# Side-chain requirements of a minibinder against an Acetobacter DUF1653 protein

The target was a DUF1653 domain-containing protein from Acetobacter, and the site was a surface formed by several strands and their adjoining loops. The binder was a helical miniprotein of 80 residues.

Target sequence: MKERFKVAIPPQAVEHLFIMNTHAQNMIDTTTPEHPRPGLYRHYKGGLYTVICVGRHSETEEWLVTYRSEALGSYWVRPLSMWQEHVNGTPRFTFIE

Starting binder sequence: SPSPPVRIARAIGQELRDNADDDSPAAAREFRRFALRQLLRMPAELRAEAIEVLERGAEELRKEGSSSSGIREVIRELRQ

Here is the predicted structure of the unmutated complex.
Amino acid sequence: MKERFKVAIPPQAVEHLFIMNTHAQNMIDTTTPEHPRPGLYRHYKGGLYTVICVGRHSETEEWLVTYRSEALGSYWVRPLSMWQEHVNGTPRFTFIE
Amino acid sequence: SPSPPVRIARAIGQELRDNADDDSPAAAREFRRFALRQLLRMPAELRAEAIEVLERGAEELRKEGSSSSGIREVIRELRQ
């Protein structure tokens, strides 16, 4: 039985946010303006990396970027905030394609 | 084209450079361990060539004002 729609609306003012916080701790909205697009990036020191996806750590709720080092073929994960930060005014990673 | 040890050392060196200023010491330490394992798989007689490449990377970090301690640690371990 799918009760989400009926149960999620009763207080209307805090409809979806309350239900999602209380019962489904995970945010359904997977799109935020600050999430890096999947694809190829250049690190400001020259290396190439491919963003695979952005996920949420189920226990800490931290957003994490999963990426691949093109030089080594290895896979890594780092906090979204570190992916998006600027170092001395330069983006740490710049989208290429 | 560069020899396999040079190519591997350049790839590792580039990523050690990219990670030189990261604030995550655990991740940086794990990457250095990964790098060392890859480099130690090459025959010992080819390690001098790899070390030269890594030393150039350390010098580039120094010129940029970035930490070279991580890459120098990898070099030190290779010389053991």

The site included the aromatic residues H43, Y49 and W76, a nonpolar patch at A71 and L72, and the basic residues K45, R78 and R92. The binder met it mainly through helix 1 and the following loop. All structures and binding outcomes were predicted in silico from a modelled interface, and none was measured. Each mutant added one edit to the running best, initially the starting design, and was compared with it.

1. I12L, in helix 1, reduced predicted binding. I12 had rested against target L72, whereas the mutant could not be placed reliably on the target. Since the two side chains are similar in size and hydrophobicity, the position of the branch probably mattered.

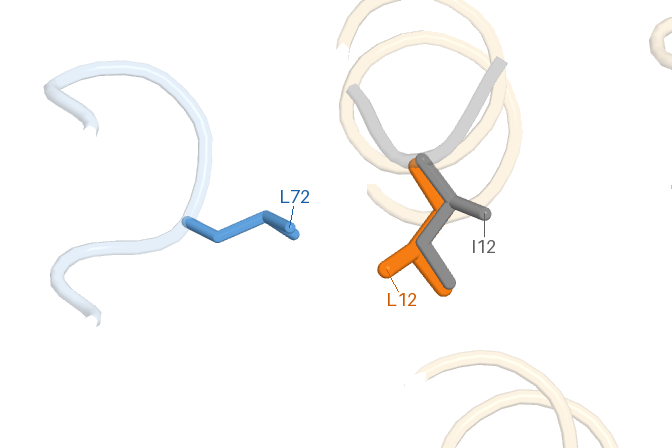
I12L beside target L72, with the mutant laid onto the earlier pose; the old side chain is gray, the new one orange and target residues blue. Throughout, dashed lines are the polar contacts of just the one model drawn; some don't hold up in repeat predictions, and the text doesn't count them.

2. The loop edit S66E left predicted binding essentially unchanged. Serine had hydrogen-bonded to target K45, which glutamate only grazed despite its complementary charge. Binder E64 also lost its salt bridge to K45, but new polar contacts from binder R17, N19 and D23 may have compensated. The edit was not kept.

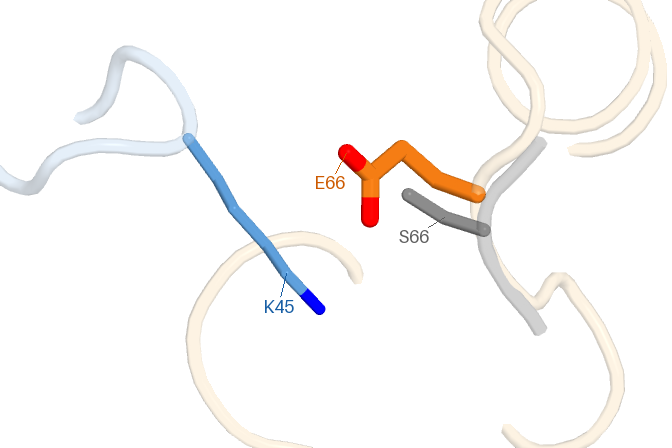
S66E and target K45, with the old binder laid onto the new pose.

3. With A11V, the binder was predicted to bind more weakly. This helix 1 alanine had fitted against target A71 and L72, and valine gave no dependable bound structure. The helix probably lay too close to that loop to admit a branched side chain.

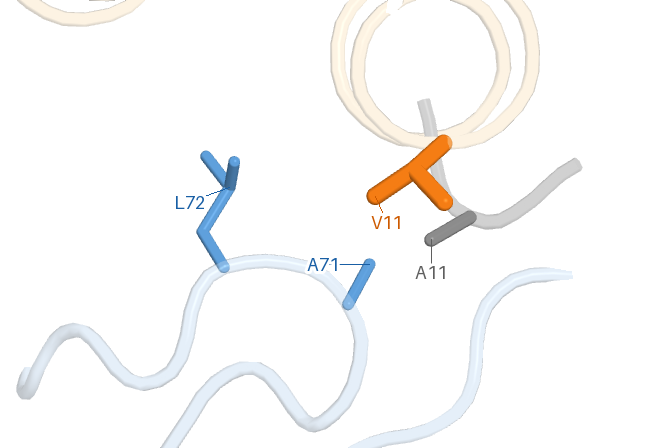
A11V beside target A71 and L72.

4. D22T was expected to reduce affinity. From the loop after helix 1, D22 had formed salt bridges with target R78 and R92. Neutral threonine cannot pair with these charges, which may explain why the mutant's placement was uncertain.

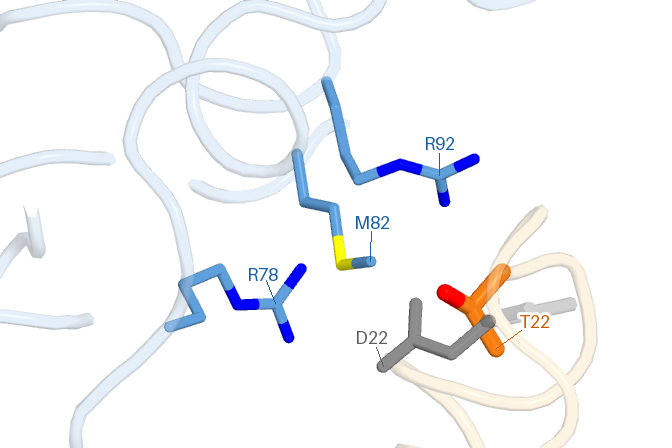
D22T with target R78, M82 and R92.

5. Predicted binding was about the same after S66N, and the edit was set aside. Asparagine lay against target K45 without serine's hydrogen bond, while neighbouring contacts rearranged. Together with S66E, this suggested that the bond from this loop position was dispensable.

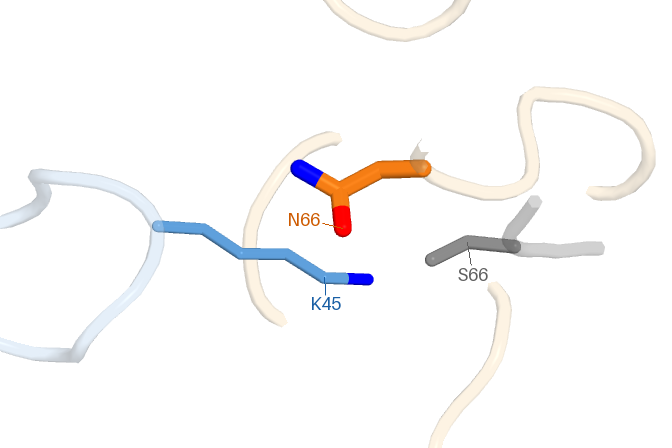
S66N beside target K45.

6. D22R reduced predicted binding. It replaced the acidic partner of target R78 and R92 with a like charge, and no reliable complex emerged. Repulsion may have contributed, although the threonine result suggested that losing the carboxylate was enough.

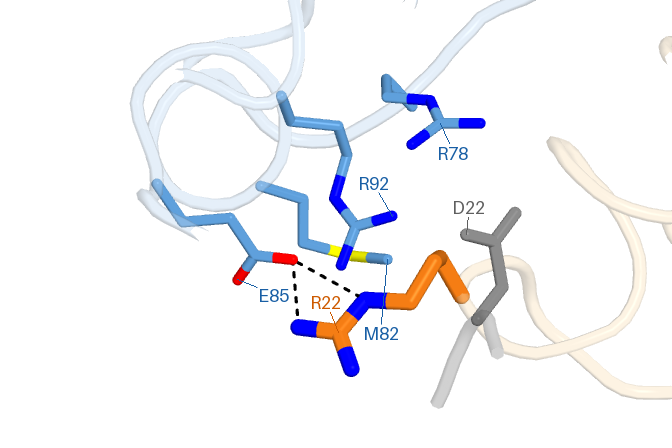
D22R with target R78, M82, E85 and R92.

7. R17Q, in helix 1, made little difference to predicted binding. Arginine had only brushed target K45, whereas glutamine lay against it and added a hydrogen bond through its backbone. This and other gains may have been offset by losses, including the salt bridge from binder D22 to target R78. The starting design remained the running best.

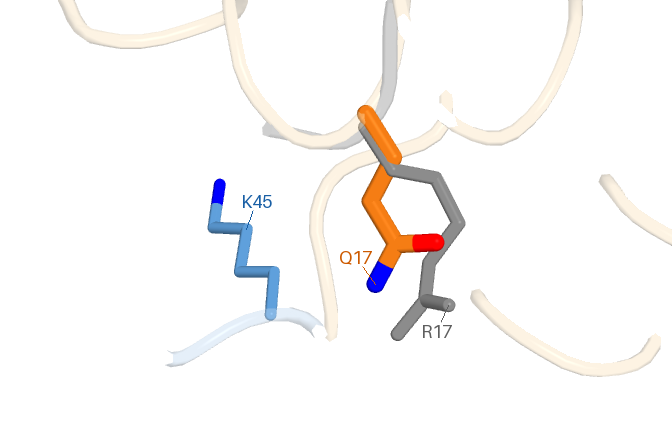
R17Q beside target K45.

8. The D18T mutant was predicted to bind more weakly. D18, in helix 1, had nestled against target H43 and Y49, hydrogen-bonding to Y49, to the backbone of G47 and, through its own backbone, to H43. With threonine the binding mode was unresolved, plausibly because a branched alcohol could not reproduce the network around the carboxylate.

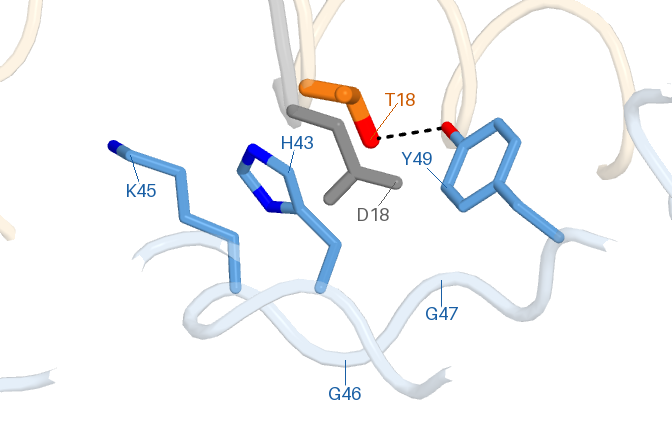
D18T among target H43, K45, G46, G47 and Y49.

9. I8K, in helix 1, improved predicted binding and was carried forward. Isoleucine had made no consistent contact, and lysine only skimmed target L72. Elsewhere, binder N19 gained a hydrogen bond to target Y49, while binder E64 and S66 lost their bonds to target K45. These contacts did not clearly explain the gain, though a flexible polar residue may have suited the interface rim.

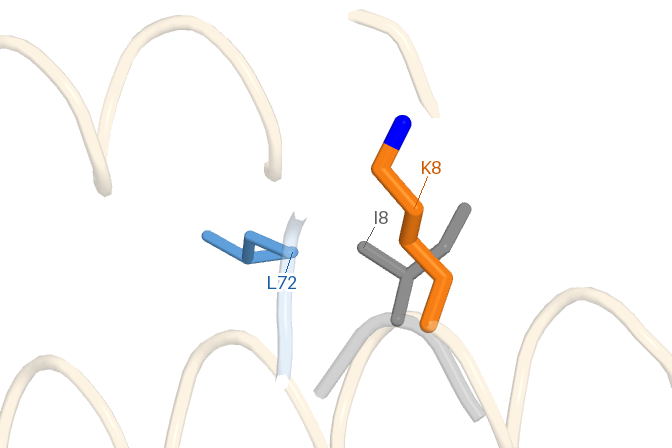
I8K and target L72, with the old binder laid onto the new pose.

10. E30Y, made on the running best that now carried K8, greatly reduced predicted binding. This helix 2 glutamate had lain just within reach of target K6 and V7, and the mutant had no well-defined position on the target. Lost charge or added bulk may have been responsible, but such faint contacts did not account for the size of the effect.

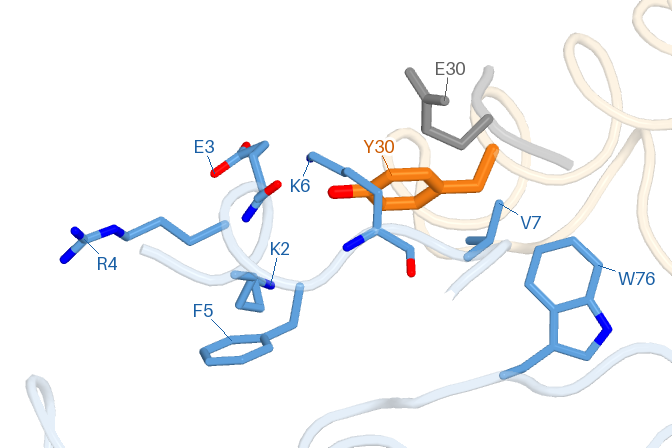
E30Y with target K2, E3, R4, F5, K6, V7 and W76, the mutant laid onto the earlier pose.

11. E15D was expected to enhance affinity, and it joined I8K in the running best. E15, in helix 1, had hydrogen-bonded to target S69, S74 and W76 and leaned on L72 and W76. Aspartate retained only the S69 bond and the L72 contact. The gain therefore did not reflect added contacts; perhaps the shorter side chain held the same charge with less strain or less loss of freedom.

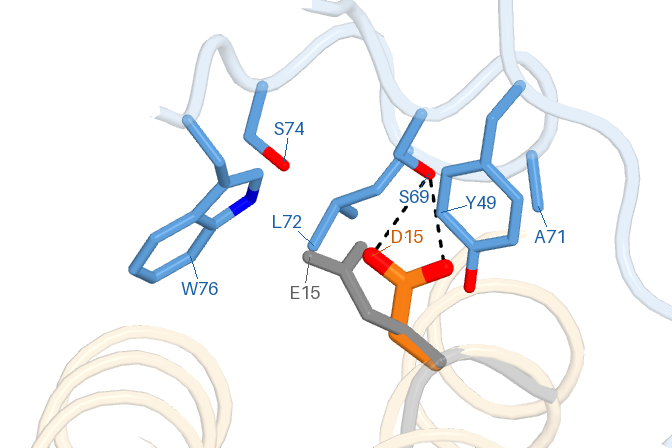
E15D among target Y49, S69, A71, L72, S74 and W76.

12. Predicted binding was reduced by R17I. In the running best, R17 hydrogen-bonded to the backbone of target K45, whereas isoleucine offered that residue only nonpolar contact. The binder shifted, separating its A11 from target A71 and its D22 from target R78, although other contacts formed. Given the earlier tolerance of glutamine, this position appeared to prefer a flexible polar side chain.

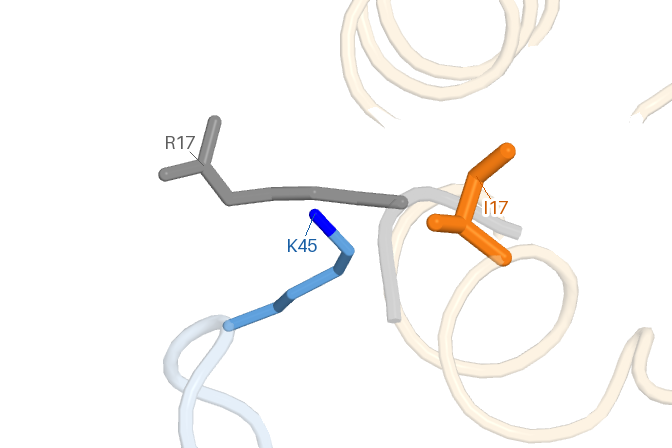
R17I beside target K45.

13. F34L, in helix 2, was expected to reduce affinity sharply. The phenyl ring had covered target L72, S74 and W76, and with leucine no credible bound arrangement was found. The smaller aliphatic group probably could not span this patch.

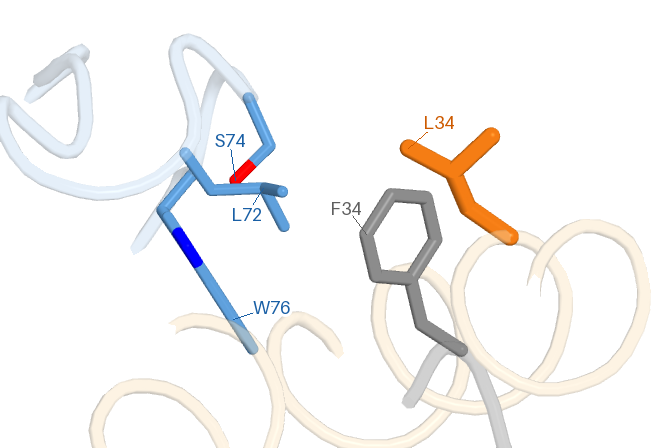
F34L with target L72, S74 and W76.

14. The F31L mutant was predicted to bind far more weakly. F31, also in helix 2, had lain against target W76, and the mutant could not be positioned with any certainty. Leucine may have lacked the reach or the flat surface needed to meet the indole ring.

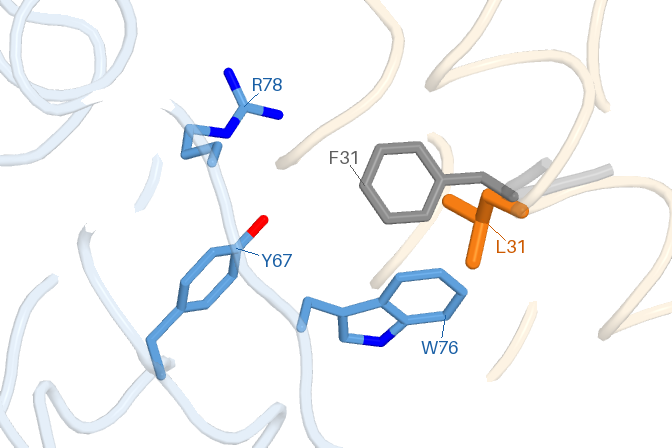
F31L with target Y67, W76 and R78, the mutant laid onto the earlier pose.

15. E30F strongly reduced predicted binding. Phenylalanine settled against target W76, which glutamate had scarcely reached, and binder D15 gained a hydrogen bond to target Y49. However, binder Q14 and D15 lost their packing against target G47 and L72, respectively. As with tyrosine, an aromatic ring seemed a poor substitute for the acid, even when it added contact.

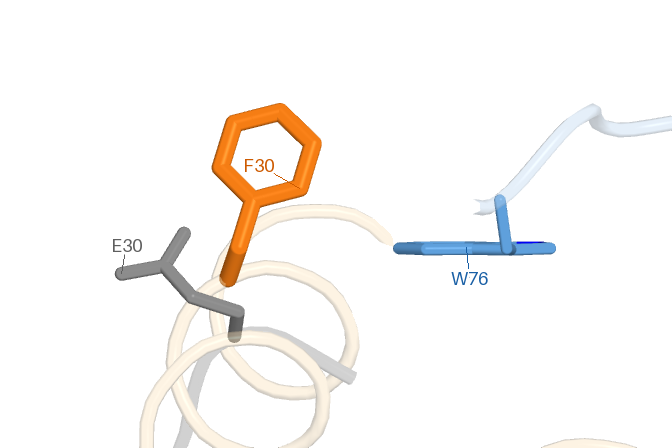
E30F beside target W76.

16. With F31R, the binder was predicted to bind far more tightly, and the edit was retained. Arginine preserved the contact with target W76. Its long chain ends in a flat, charged group that could form a cation–π interaction with the indole, an option leucine lacked. Binder K8 and D15 also gained hydrogen bonds to the target's A71 backbone and Y49, respectively. Binder D23 lost its salt bridge to target R92 but no longer sat near the like charge of target E85, so the benefit may have had several sources.

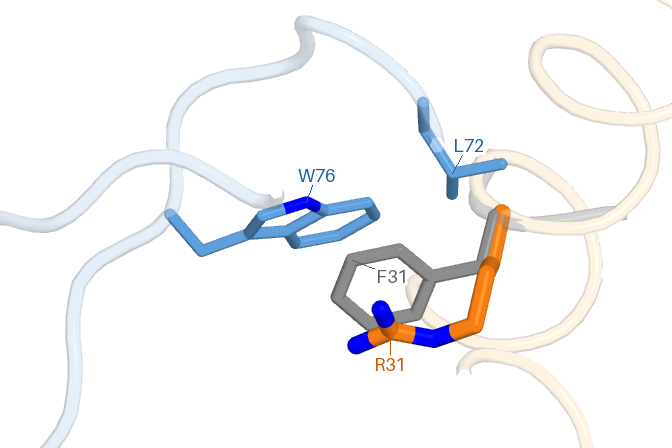
F31R with target L72 and W76, the old binder laid onto the new pose.

The best design overall combined I8K, E15D and F31R, and its predicted binding was much improved over that of the starting design.

Final binder sequence: SPSPPVRKARAIGQDLRDNADDDSPAAARERRRFALRQLLRMPAELRAEAIEVLERGAEELRKEGSSSSGIREVIRELRQ

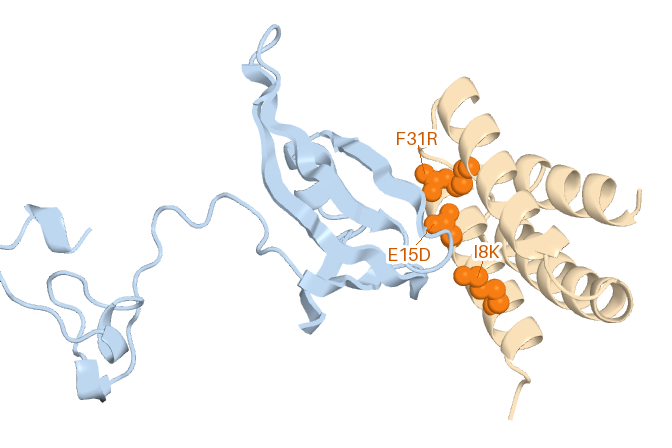
The final complex, with the target pale blue, the binder pale orange and the side chains that differ from the start as orange spheres.

Taken together, the predictions favored a helix 1 that fitted closely against target A71 and L72, with a small alanine at binder position 11 and isoleucine at 12. They favored aspartate at 15, facing target Y49 and S69, at 18, facing H43, G47 and Y49, and at loop position 22, near R78 and R92. On helix 2, they favored phenylalanine at 34 across target L72, S74 and W76, and a long, flat-ended residue at 31 against W76, with arginine the best of those tried. At the rim, the preferred residues were polar: lysine at 8, arginine or glutamine at 17, and glutamate at 30, while position 66 tolerated each polar residue tested. The predictions argued against added bulk at 11, altered branching at 12, loss of the acid at 18 or 22, isoleucine at 17, leucine at 31 or 34, and aromatic rings at 30.